# Design review: a nanobody against a Chloroflexota DUF309 protein

The target was a DUF309 domain-containing protein from Chloroflexota.

Target sequence: MNADCDGKLPPKVLEGLRLFNEKQFFESHEELEDAWREERGQIRSLYQGVLQAAVTYFHISRGNYEGGVKMHERCMKLLKDYPDVCRGINVGKLKRDLEAVNEELKRLGEERVKEFDQSLFKDLEWNEKRLWLCDRCGTQMHEKNCKVTCPNCGNRFDCSDLNLYFD

Starting nanobody, numbered sequentially along the chain: EVQLVESGGGLVQAGGSLRLSCAASGSILNSYPKRWYRQAPGKQRELVASILDNGTTNYVDSVKGRFTISRDNAENTLYLQMNSLKPEDTAVYYCWDVDITYYLKQYWGQGTQVTVSS

All structures and binding outcomes described here were computed, and none was measured.

## Round 1: P33Y

For the P33Y variant, predicted binding improved greatly. In the binder's CDR1, Pro33 had rested against target Phe26. Tyr33 kept that contact and added a hydrogen bond to target Glu27. Binder Tyr32 also gained contact with Phe26, and binder Ile100 with target Arg62, so the benefit may have come partly from the loops settling differently without the rigid proline. This variant became the reference.

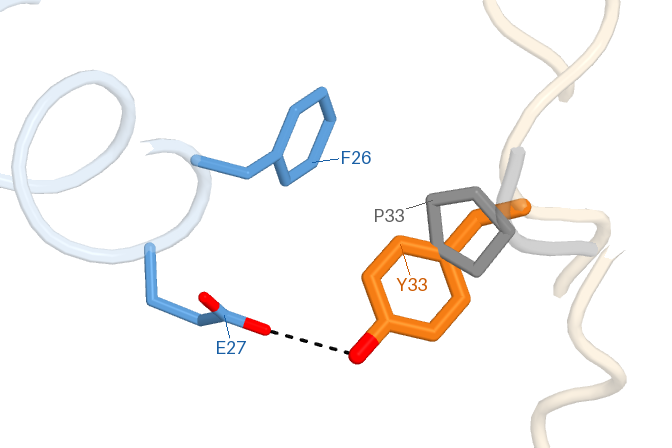
P33Y beside target Phe26 and Glu27, with the old side chain gray, the new one orange and target residues blue. Throughout, dashed lines are the polar contacts of just the one model drawn; a bond that most other predictions lack is treated as absent in the text.

## Round 2: I100L and Y102H

With I100L and Y102H in CDR3, modelled binding fell far below the reference. Leu100 still touched target Phe58 but lost Arg62, and a backbone hydrogen bond to target Asn64 passed to it from binder Thr101. His102 retained target His59 and Lys70 but gave up Glu66 and Gly67. Neither mutation could be blamed individually.

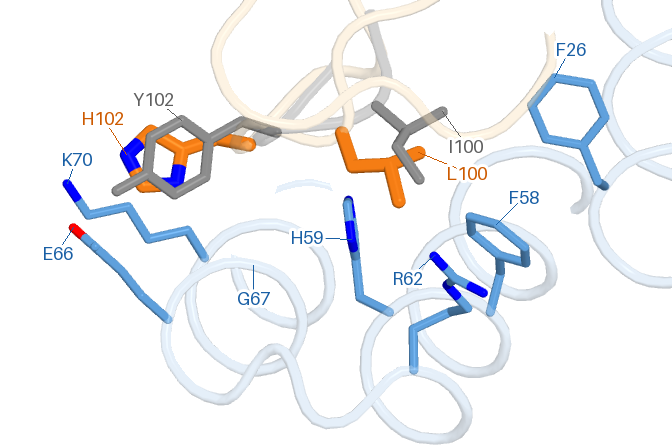
I100L and Y102H near target Phe58, His59, Arg62, Glu66 and Lys70.

## Round 3: I100G and L104F

As a result of I100G and L104F, predicted affinity dropped. Gly100 exchanged packing against target Phe58 and Arg62 for a backbone hydrogen bond to His59. Further along CDR3, Phe104 kept leucine's contacts with target Phe26, His29, Val55 and Phe58 and added His59, while binder Tyr32 lost Phe26. Reduced packing, a looser loop or the larger ring could each have contributed.

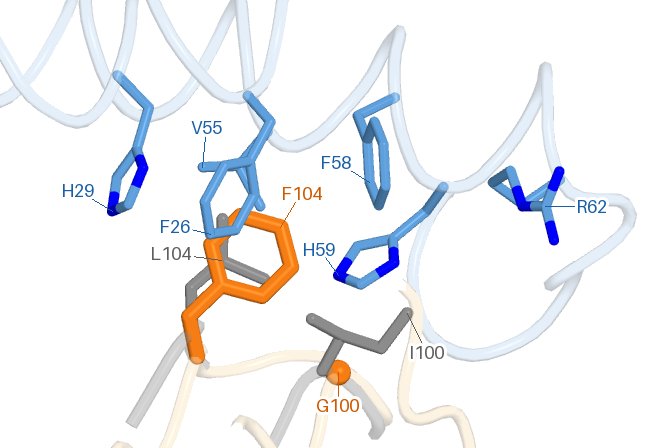
I100G and L104F among target Phe26, His29, Val55, Phe58, His59 and Arg62.

## Round 4: Y33K and L104E

The model suggested that Y33K and L104E left affinity far lower than before. It could not place the nanobody reliably, so the new contacts were unknown. Both original residues had touched target Phe26, and introducing charges around that largely nonpolar patch was plausibly costly.

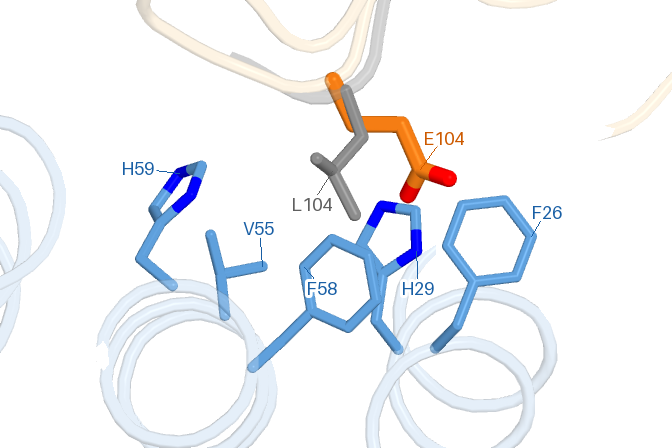
L104E laid onto the reference pose, near target Phe26, His29, Val55 and Phe58.

## Round 5: L104H

For the L104H variant, computed binding deteriorated sharply. His104 stayed against target His29 and Val55 but lost Phe26 and Phe58, and new packing between binder Tyr33 and target Glu27 did not compensate. This single mutation suggested that leucine's branched hydrocarbon suited the two phenylalanines much better than a flat, polar ring.

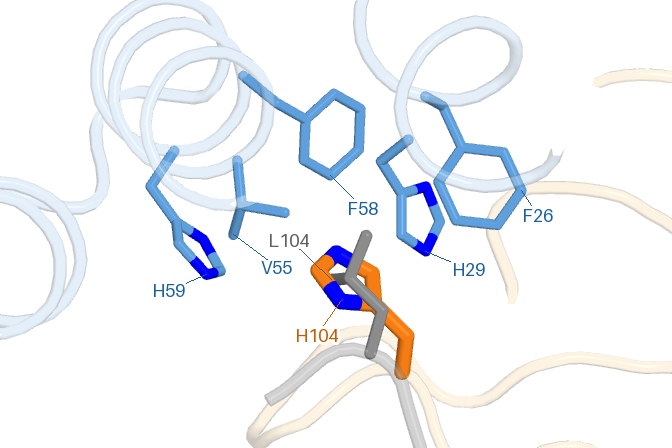
L104H with target Phe26, His29, Val55 and Phe58.

## Round 6: Y32L

Relative to the reference, Y32L weakened predicted binding. Binder Tyr32 had spanned target Phe26, Phe58 and Arg62, whereas Leu32 reached only Phe58. The shorter side chain probably could not cover the surface that the aromatic ring had.

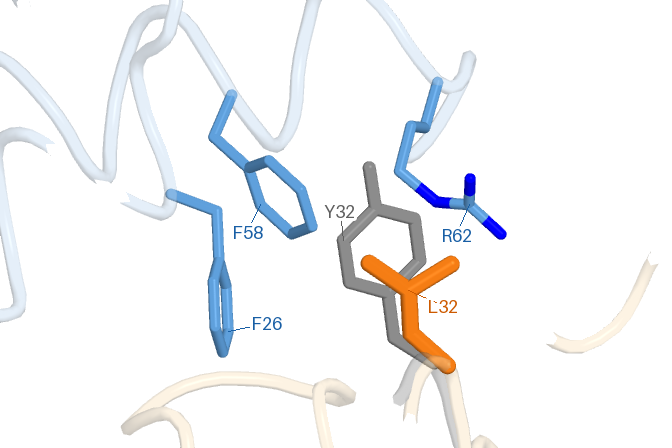
Y32L facing target Phe26, Phe58 and Arg62.

## Round 7: Y32D

Y32D caused a large loss of modelled affinity, and no dependable bound arrangement emerged. Aspartate might in principle pair with target Arg62, but it is short and costly to strip of water. It was probably a poor substitute for a ring lying against target Phe26 and Phe58.

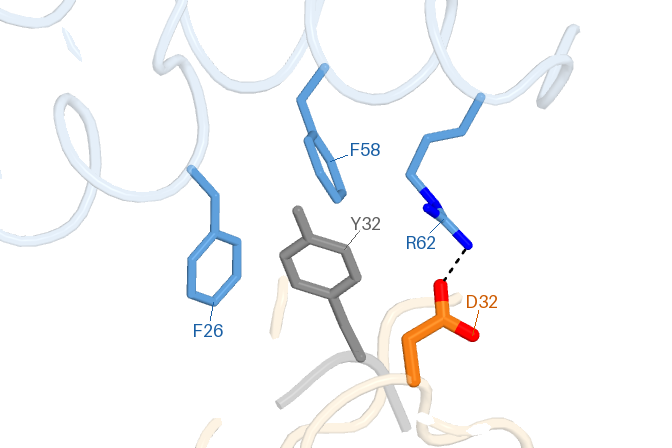
Y32D with target Phe26, Phe58 and Arg62.

## Round 8: Y33M and D53Y

The model put affinity far lower after Y33M and D53Y, and left the binding geometry uncertain. Methionine lacked the hydroxyl that had bonded to target Glu27, and tyrosine could not reproduce the salt bridge from CDR2 Asp53 to target Arg62. Losing that charge pair was a plausible cause, though it was not tested alone.

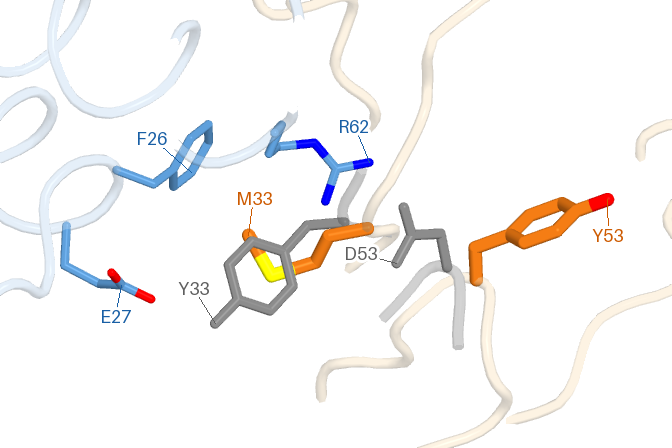
Y33M and D53Y laid onto the reference pose, beside target Phe26, Glu27 and Arg62.

## Round 9: Y32M and Y33I

For the variant carrying Y32M and Y33I, binding was predicted to deteriorate. Met32 preserved the contacts with target Phe26, Phe58 and Arg62, while Ile33 had no stable partner in place of Phe26 and Glu27. The cost could have come from either the flexible methionine or the β-branched isoleucine.

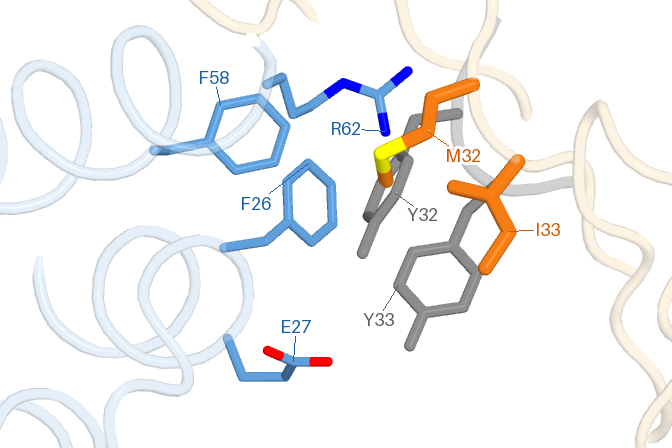
Y32M and Y33I near target Phe26, Glu27, Phe58 and Arg62.

## Round 10: V98M

Against the reference, V98M made computed binding much worse. In CDR3, Met98 touched target Phe26 as valine had, and binder Ile100 gained a backbone hydrogen bond to target His59. These contacts did not explain the loss, though the site may prefer a compact side chain.

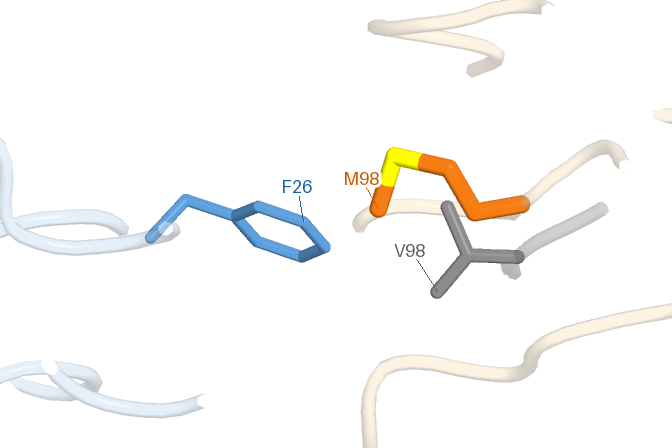
V98M next to target Phe26.

## Round 11: I100T and Y102V

As a result of I100T and Y102V, predicted affinity rose. Thr100 kept target Phe58 but lost Arg62. Val102 retained the backbone hydrogen bond to target His59 and the packing against Lys70, while shedding Glu66 and Gly67.

The reduced contacts offered no direct explanation for the gain. They did suggest that losing Glu66 and Gly67 was not enough to account for round 2. Both mutations were carried into the reference.

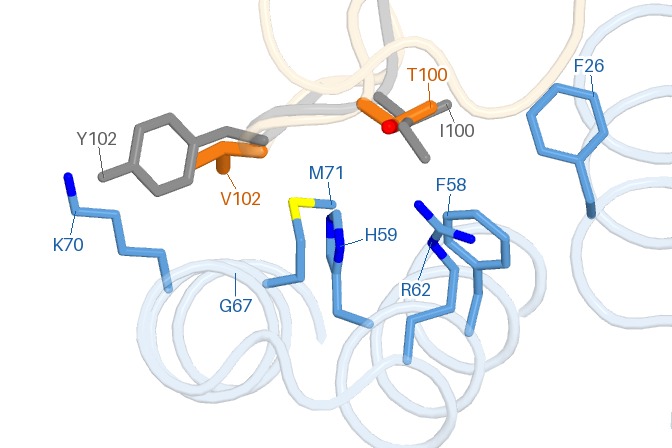
I100T and Y102V near target Phe58, His59, Arg62, Gly67 and Lys70.

## Round 12: Y32H and Y103W

The model suggested that Y32H and Y103W left affinity much lower. His32 kept target Phe58 and Arg62 and added a hydrogen bond to the latter, but lost Phe26. In CDR3, Trp103 lay against target Met71 and Arg74, as tyrosine had. The lost Phe26 contact echoed Y32L, although tryptophan's bulk may also have mattered.

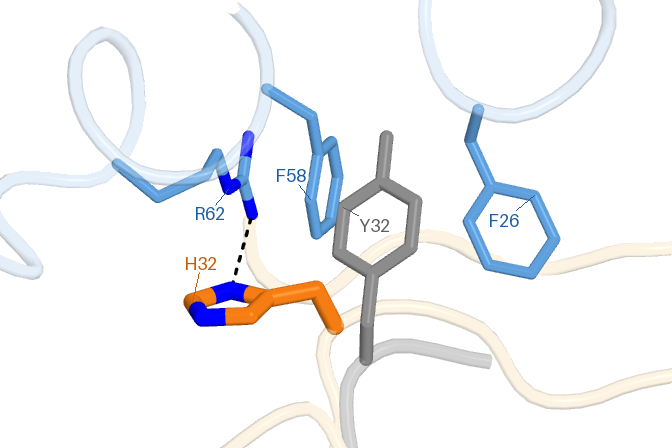
Y32H beside target Phe26, Phe58 and Arg62.

## Round 13: Y33A and Y103V

For the Y33A and Y103V variant, modelled binding improved. Ala33 made no lasting contact, giving up target Phe26 and Glu27, and Val103 only grazed target Met71 and Arg74. The contacts did not account for the gain, and neither mutation could be credited alone. Tyr33 was dispensable in this setting, which hinted that removing proline had mattered in round 1. This variant became the reference.

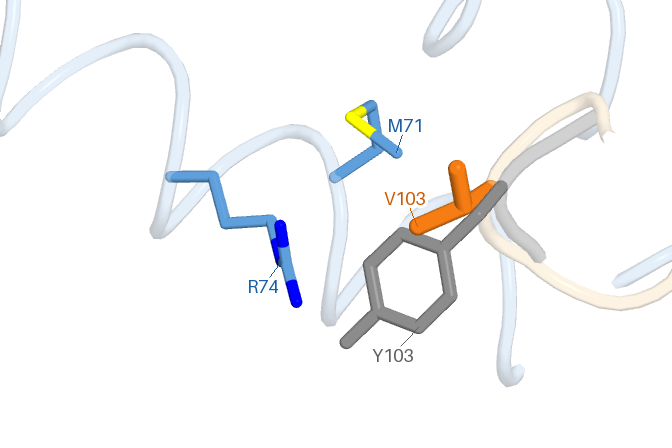
Y103V beside target Met71 and Arg74.

## Round 14: T101S and L104K

Relative to the new reference, T101S and L104K reduced predicted binding. Ser101 kept the backbone hydrogen bond to target Asn64. Lys104 still touched target Phe26 and His29, forming a hydrogen bond to His29 and a salt bridge with Glu33, but lost Val55 and Phe58.

Elsewhere, binder Tyr32 gained target Glu27, binder Thr100 gained target Phe26, and binder Val102 lost target Lys70. The new polar bonds apparently did not repay the lost nonpolar packing.

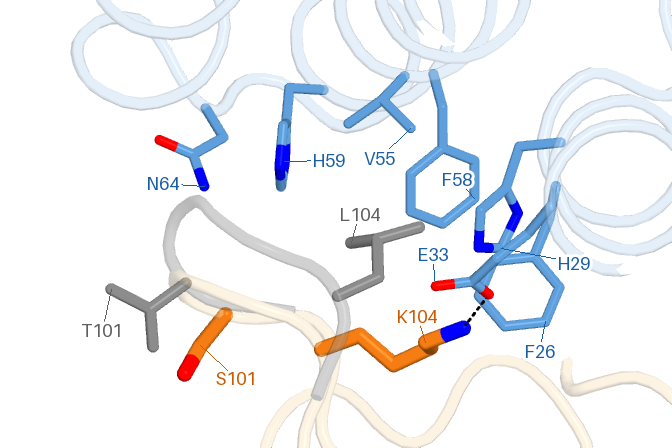
T101S and L104K with target Phe26, His29, Glu33, Val55, Phe58 and Asn64.

## Round 15: D53G and T101H

With D53G and T101H, computed affinity fell steeply, and the complex could not be modelled with confidence. Glycine removed the charge that had paired with target Arg62, while histidine may have disturbed the backbone bond to target Asn64. As in round 8, replacing binder Asp53 accompanied a large loss, but a second mutation clouded the cause.

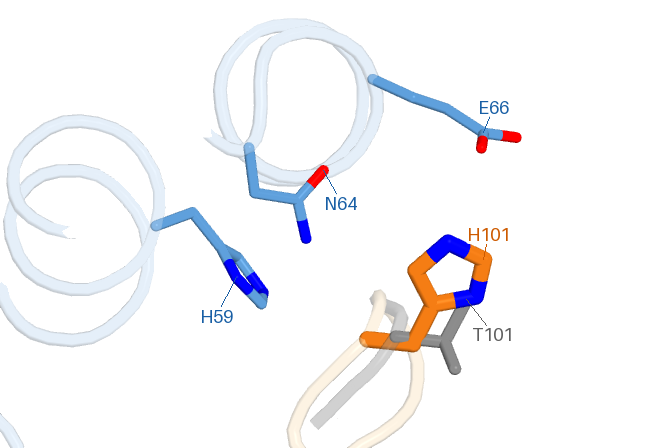
T101H laid onto the reference pose, near target His59, Asn64 and Glu66.

## Round 16: Y32F and V102L

The model indicated that Y32F and V102L left affinity lower than before. Phe32 retained target Phe26, Phe58 and Arg62. Leu102 kept its backbone bond to target His59 but shifted its packing from Lys70 to Met71. Either that shift or the missing tyrosine hydroxyl could have been responsible.

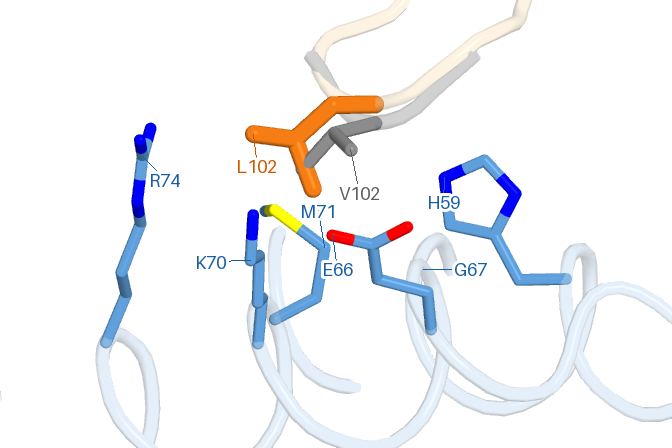
V102L near target His59, Lys70 and Met71.

## Round 17: Y32G and L104I

For the Y32G and L104I variant, predicted binding deteriorated greatly, with no trustworthy placement on the target. Glycine deleted the ring that had covered target Phe26, Phe58 and Arg62, and isoleucine moved the branch point of a side chain that had met the same phenylalanines. Together they may have undermined the central packing.

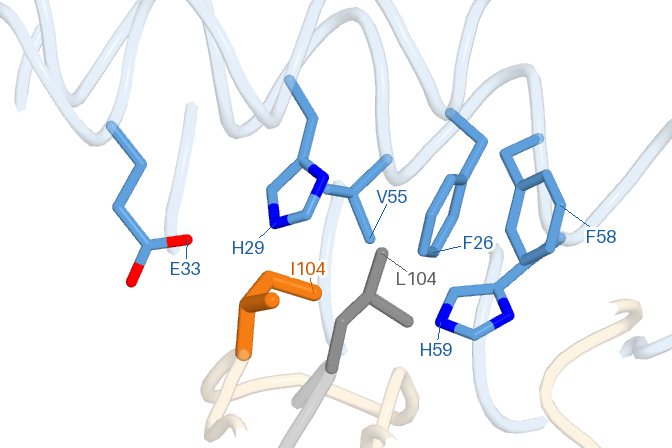
L104I laid onto the reference pose, among target Phe26, His29, Val55 and Phe58.

## The resulting design

The best design came from round 13 and differed from the start by P33A, I100T, Y102V and Y103V. It was predicted to bind far better than the starting nanobody, with a confidently modelled interface.

Final sequence: EVQLVESGGGLVQAGGSLRLSCAASGSILNSYAKRWYRQAPGKQRELVASILDNGTTNYVDSVKGRFTISRDNAENTLYLQMNSLKPEDTAVYYCWDVDTTVVLKQYWGQGTQVTVSS

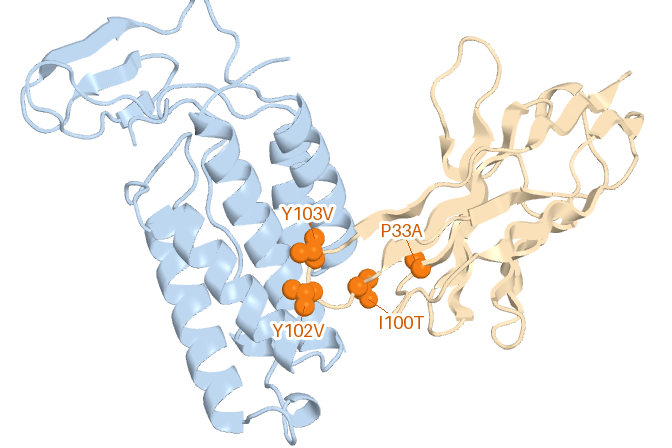
The final complex, with the target pale blue, the binder pale orange and side chains that differ from the start as orange spheres.

## What this target wants from a binder

The predictions favored well-fitted nonpolar cover over target Phe26 and Phe58. Binder Tyr32 and Leu104 touched both rings, supported by Trp96 and Val98 on Phe26 and Thr100 on Phe58. Every variant that replaced the aromatic Tyr32, the compact Val98 or the aliphatic Leu104 fared worse.

Around that core, the favored design kept salt bridges from binder Arg35 to target Glu30 and from binder Asp53 to target Arg62. Binder positions 101 and 102 made backbone hydrogen bonds to target Asn64 and His59, respectively. Arg35 and Trp96 were never varied, so their importance was inferred from structure alone.

Smaller side chains were favored in pairs, Thr100 with Val102 and Ala33 with Val103, and extra contacts were no guarantee of improvement. The predictions argued against charge or histidine at binder positions 32 and 104, methionine at 98, proline at 33 and, less certainly, removing the acid at 53.